Substitutions in a minibinder against an Acinetobacter DUF551 protein

A methionine sits on a strand among tyrosine, valine and phenylalanine side chains, with proline-rich loops nearby. This surface belongs to the target, a DUF551 domain-containing protein from Acinetobacter, of which the sequence may be one domain. All structures and effects on binding are a prediction model's estimates, not measurements.

Target sequence: MGWISVDDRLPEIDKNCWRTDLPLYVLIDGFGVSMAYPAKWNDDPFCWIPANIMSHSGDKHPEVNDKNNLIGVTHWQPLPKPPKDKPL

Starting binder sequence: SSFKEWLAYPPEDFTDEWIEDNIDIMILVIKAAKKQRKKKKNINKDLQEFAKHYESILKHYKKRKKQ

Here is the predicted structure of the unmutated complex.
Amino acid sequence: MGWISVDDRLPEIDKNCWRTDLPLYVLIDGFGVSMAYPAKWNDDPFCWIPANIMSHSGDKHPEVNDKNNLIGVTHWQPLPKPPKDKPL
Amino acid sequence: SSFKEWLAYPPEDFTDEWIEDNIDIMILVIKAAKKQRKKKKNINKDLQEFAKHYESILKHYKKRKKQ
């Protein structure tokens, strides 16, 4: 398990940052699994910024709004922690 | 950036416990990346990088399990 519904909660972003430093795994309705940055700029609504999608003319893309933010993210989950923090 | 630092962790440093706790998402990411490559469109570069890293991690894991 591990998928969190955007209807349940959204990822936290440090109040001094406009987006997270790492992308998260996202599930996009009609597209599938991808990666995106959660972002919030001042009083603007929370949004999902697409992470390094390589596209060419004629390719289908995940849907974005007029500000180039992802539409249709239904679930998210953080990247697993790397083992650097394992106890000894 | 933090993204590249994550990917720089040596695949052999991922313990069996870590892998077993995260195996479901690792497989899901690998499958999603393969699906993107088969379609040759909408390639998420970061997803491909994570999938390659996860494949290397699982290669070391499988090698250890044979011993």

The 67-residue, three-helix binder begins without a reliable bound position. Every substitution is made in the binder, on the best design so far, called the current lead.

In the S2D+Y9R+L28V+Y54K variant, predicted recognition of the target is poorer. Three charges arrive and two aromatic rings go, but neither design docks reliably, so contacts cannot explain the decline.

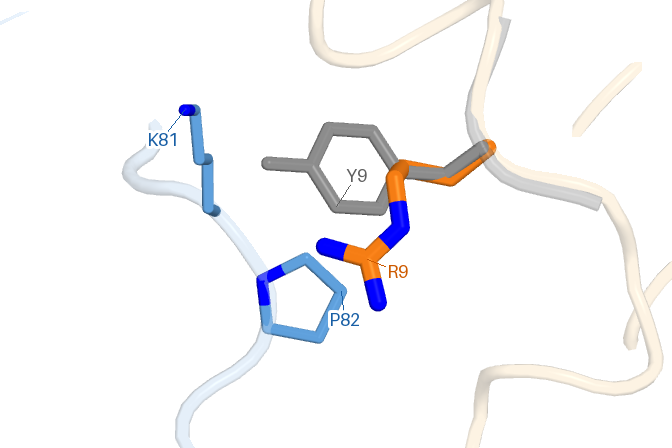
Y9R near target Lys81 and Pro82, with the earlier binder overlaid on the new pose, the old side chain gray, the new one orange and target residues blue. Only one of the repeated predictions is pictured each time, with dashes for its possible hydrogen bonds; some don't hold up in repeat predictions, and the text doesn't count them.

A32R+I43V+N44Q is expected to weaken binding. It puts a long, charged side chain in helix 2 and alters the following loop, and the binder's placement remains uncertain.

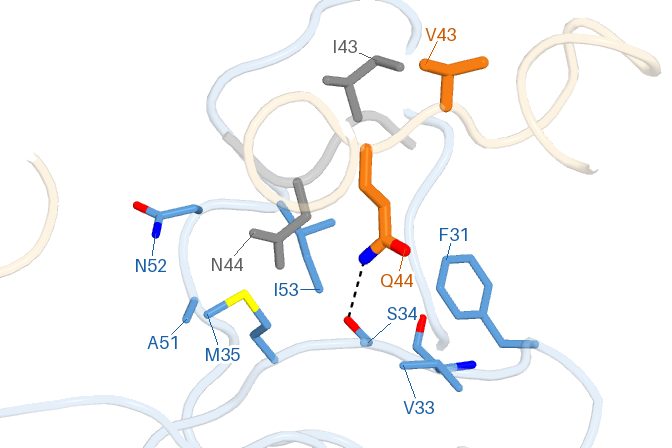
N44Q and I43V near target Val33, Ser34, Met35 and Asn52.

The modelled interface of S2V+F14E+V29I+N42I is likely worse than that of the current lead. Two polar residues become hydrophobic and a loop ring becomes acidic, again without a dependable pose. The starting design stays.

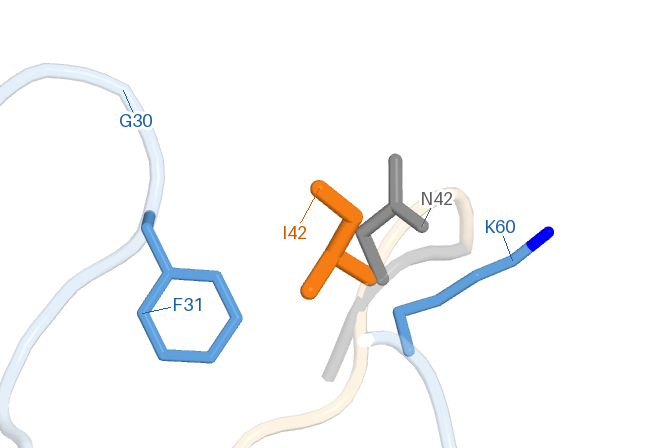
N42I near target Phe31 and Lys60, with the earlier binder overlaid on the new pose.

In the Y9I+K45P+D46T variant, predicted recognition is far better, and a defined pose appears. Binder Ile9 rests against target Lys86. In helix 3, binder Pro45 grazes target Asn52 and Ile53, while binder Thr46 packs against target Met35 and Ala51 and hydrogen-bonds to the latter's backbone. Removing charge beside this nonpolar patch plausibly helps, although the three effects cannot be separated. This variant becomes the current lead.

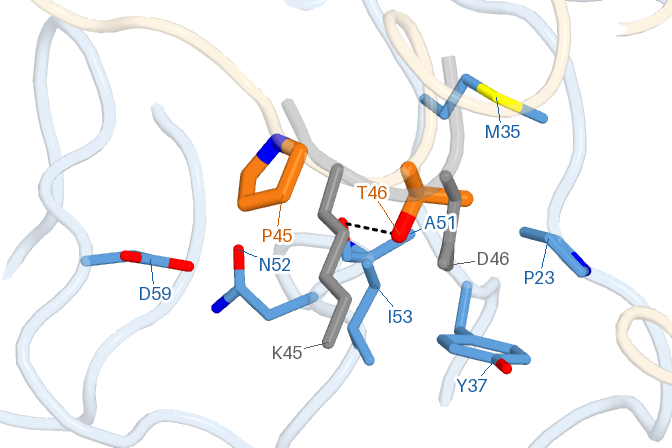
D46T and K45P near target Met35, Ala51, Asn52 and Ile53.

A32L is expected to weaken binding greatly. Binder Ala32 lies against target Val33, and with leucine there the defined pose is lost. Helix 2 probably approaches the strand too closely to admit a larger side chain.

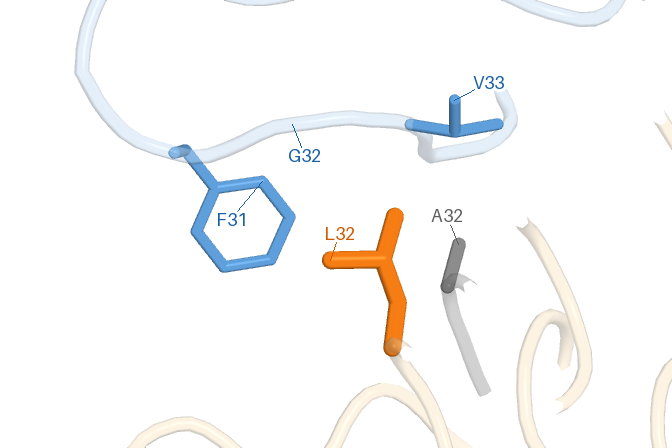
A32L near target Phe31, Gly32 and Val33.

For F14Y+N42F+T46P+E49K, the modelled interface is likely worse than the current lead's. Binder Tyr14 keeps the contact with target Pro83, and binder Phe42 adds target Phe31 to its contact with Pro62. Binder Pro46 retains its packing but, lacking a hydrogen donor, gives up the bond to target Ala51, and binder Lys49 leaves target Ile53. Binder Trp6 also loses its bond to the target Pro80 backbone. These losses may outweigh the added packing.

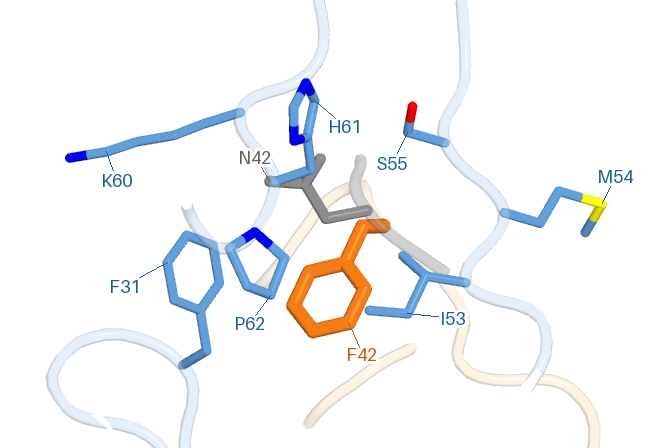
N42F near target Phe31, Lys60 and Pro62.

In the I25L+P45R+L47K variant, predicted recognition is far poorer, and docking becomes unreliable. Binder Ile25 had contacted target Tyr25 and Gln77, and binder Leu47 had covered target Val33 and Met35. A lysine on that hydrophobic patch is a plausible cause, though it is not tested alone.

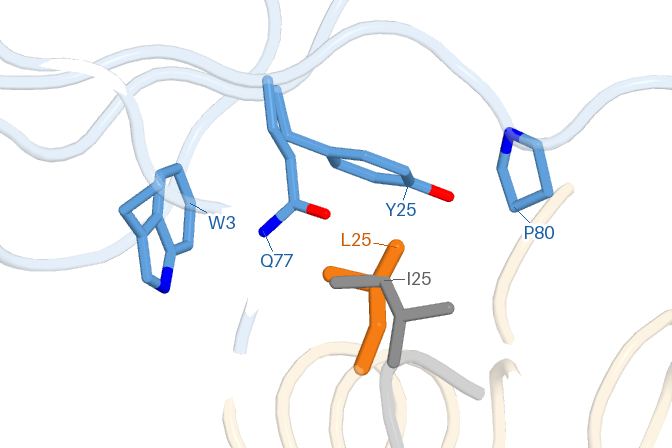
I25L near target Trp3, Tyr25, Gln77 and Pro80.

T46F is expected to strengthen binding. The binder's threonine touched target Met35 and Ala51, whereas the ring reaches target Pro23, Tyr37, Ala51, Asn52 and Met54. Broader packing apparently outweighs the loss of the hydrogen bond to target Ala51 and of another between binder Asn44 and target Ser34. Phe46 is carried forward in the current lead.

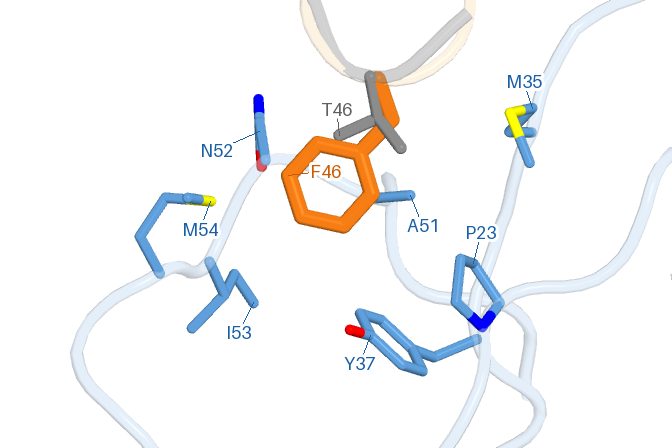
T46F near target Pro23, Tyr37, Ala51, Asn52 and Met54.

The modelled interface of F14N+N22D+A32G+K39F is likely far worse than the current lead's. Binder Asn14 and Asp22 still meet target Pro83 and Pro80, respectively, and binder Phe39 gains target Phe31. However, binder Gly32 hardly reaches target Val33, the pose moves, and binder Leu28 leaves target Trp3. Losing the ring and the methyl group may loosen the seating of helix 2.

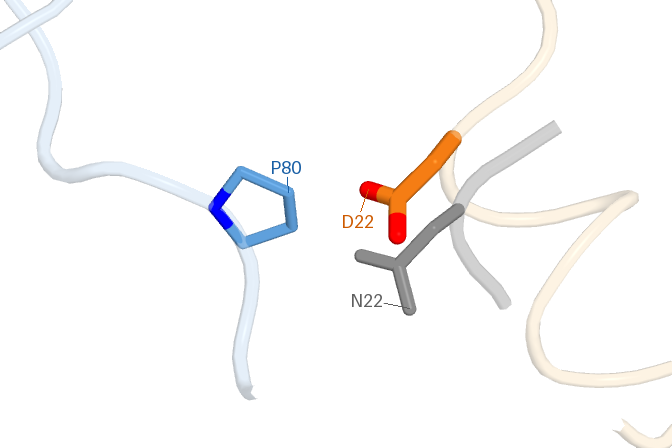
N22D near target Pro80.

In the S2A+V29I+N42S variant, predicted recognition is poorer. Binder Ala2 rests more fully on target Leu22 than serine did, and binder positions 29 and 42 keep their respective partners, target Tyr25 and Phe31. Binder Ile25 loses target Gln77, but such small changes do not clearly explain the result.

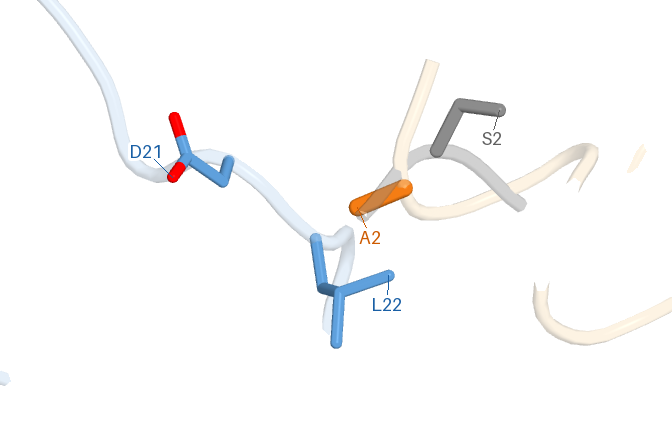
S2A near target Asp21 and Leu22.

I9T is expected to weaken binding greatly. In the current lead, binder Ile9 packs against target Pro83, while threonine moves to Pro82. Binder Phe14 and Trp18 gain contacts on the same loop, but binder Phe3 and Tyr54 lose their packing on target Pro23 and Tyr25, respectively. The smaller, polar side chain may seat this loop differently, at a cost across the interface.

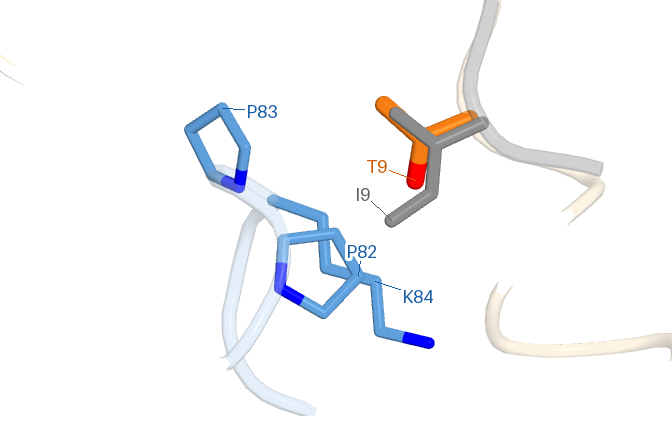
I9T near target Pro82, Pro83 and Lys84, with the earlier binder overlaid on the new pose.

For K4F+N42S+K66S, the modelled interface is likely about equal to that of the current lead, which is retained. Binder Lys4 only brushed target Met54, whereas Phe4 packs against target Ile53 and His56. Binder Ser42 keeps target Phe31, and position 66 remains out of steady contact. Binder Phe46 loses target Pro23 and Tyr37, possibly offsetting the gain.

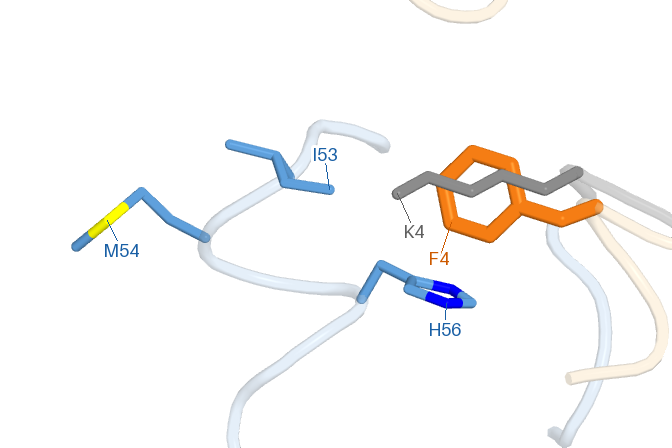
K4F near target Ile53, Met54 and His56.

In the I9L+D13Q+Q36L+Y54V variant, predicted recognition is far poorer, with no trustworthy pose. The substitutions reshape the binder side chain on target Pro83, remove an acid near target Lys86, replace a glutamine on target Phe31, and delete the ring and hydroxyl that engaged target Tyr25. Any of these could contribute.

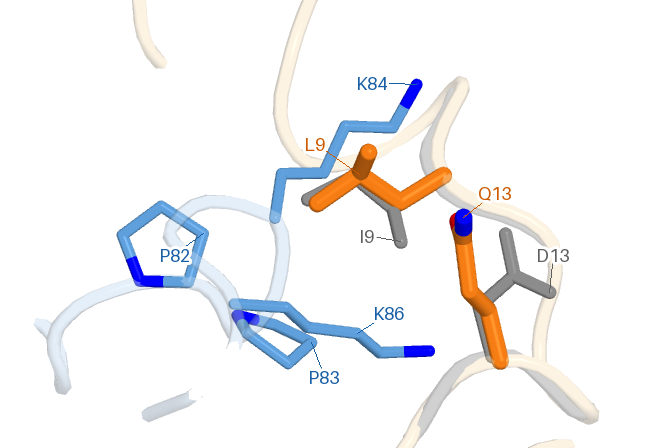
I9L and D13Q near target Pro83 and Lys86, with the variant overlaid on the earlier design's pose.

N44D is expected to weaken binding. Like asparagine, binder Asp44 hydrogen-bonds to the target Met35 backbone, and it adds packing and a bond with target Ser34. Yet binder Phe3, Gln36 and Phe46 lose target Pro23, Phe31 and Tyr37, respectively. The extra bond may not repay those losses and the cost of partly burying a charge.

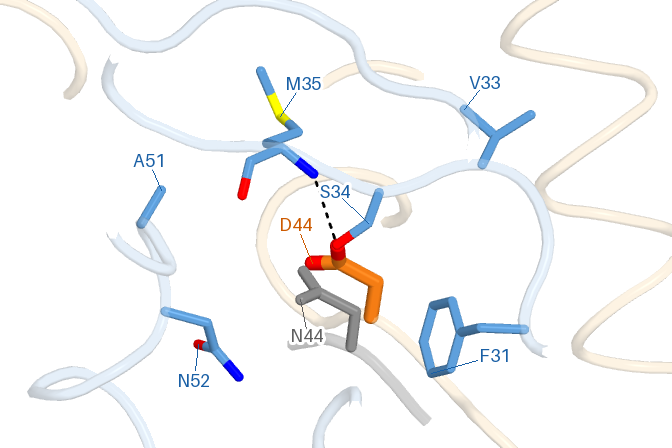
N44D near target Val33, Ser34 and Met35.

The modelled interface of S2H+N44F+F46D+F50L is likely far worse than the current lead's. Binder His2 gains a hydrogen bond to target Asp21, and binder Phe3 reaches target Met35 and Leu79. Binder Phe44, however, trades the target Met35 backbone bond for packing on target Phe31 and Leu70. Binder Asp46 touches only target Ala51 and Ile53, and binder Leu50 keeps target Met35 but loses Leu79. Given the result for T46F alone, losing that ring probably contributes.

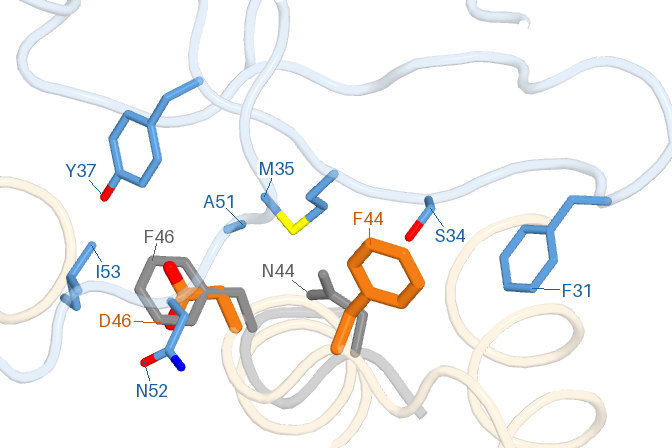
F46D and N44F near target Phe31, Met35, Tyr37, Ala51 and Ile53.

In the E5R+P10T+K41L+F50M variant, predicted recognition is better. Binder Arg5 rests on target Leu88, where glutamate made no steady contact. Binder Thr10 makes none, and binder Leu41 just brushes target Phe31. Binder Met50 keeps the former ring's contacts with target Met35 and Leu79 and adds target Tyr25, while binder Phe3 gains target Met35 and Leu79. Flexible methionine may fit this patch better, but its share is not isolated. All four substitutions are kept.

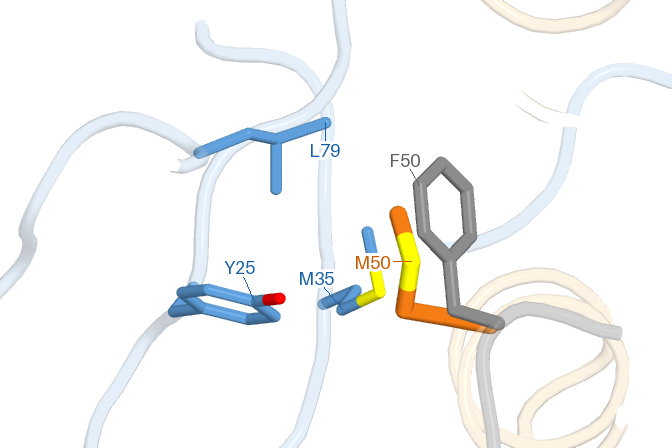
F50M near target Tyr25, Met35 and Leu79.

This variant is the best overall, with a confident interface and far better predicted binding than the start. It carries E5R+Y9I+P10T+K41L+K45P+D46F+F50M.

Final binder sequence: SSFKRWLAITPEDFTDEWIEDNIDIMILVIKAAKKQRKKKLNINPFLQEMAKHYESILKHYKKRKKQ

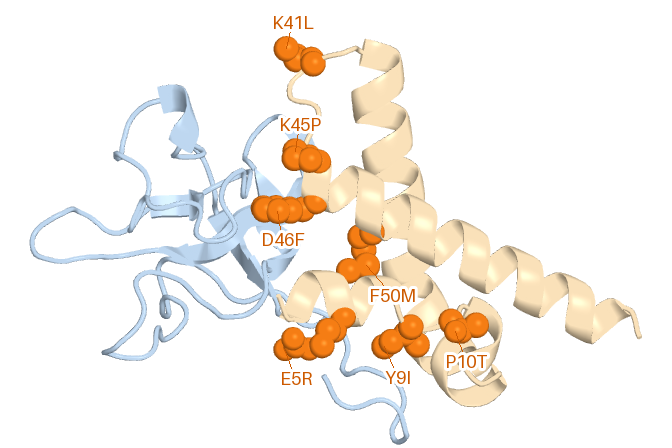
The final complex, with the target pale blue, the binder pale orange and side chains that differ from the start as orange spheres.

The predictions favor hydrophobic cover around target Met35 and Tyr25, supplied by binder Phe3, Ile25, Val29, Leu47 and Met50. Beside it they favor an aromatic ring at binder position 46, reaching target Pro23, Tyr37 and Ala51, and a small alanine at binder position 32 against target Val33. Along the target loop from Pro80 to Leu88, they favor isoleucine at binder position 9, accompanied by binder Trp6, Phe14 and Trp18.

Polar contacts complete the modelled interface. Binder Asn44 bonds to the target Met35 backbone, and binder Trp6 and Trp18 to the backbone of target Pro80 and Lys81. Binder Ser2, Gln36 and Tyr54 bond to target Asp21, Ser34 and Tyr25, respectively, and binder Asp13 forms a salt bridge with target Lys86. Apart from Asn44, these residues are not tested individually.

Single substitutions argue against leucine at binder position 32, threonine at 9 and aspartate at 44. Combined ones suggest, less firmly, avoiding charge at 46 and 47. The predictions favor an added contact mainly when the rest of the interface stays seated.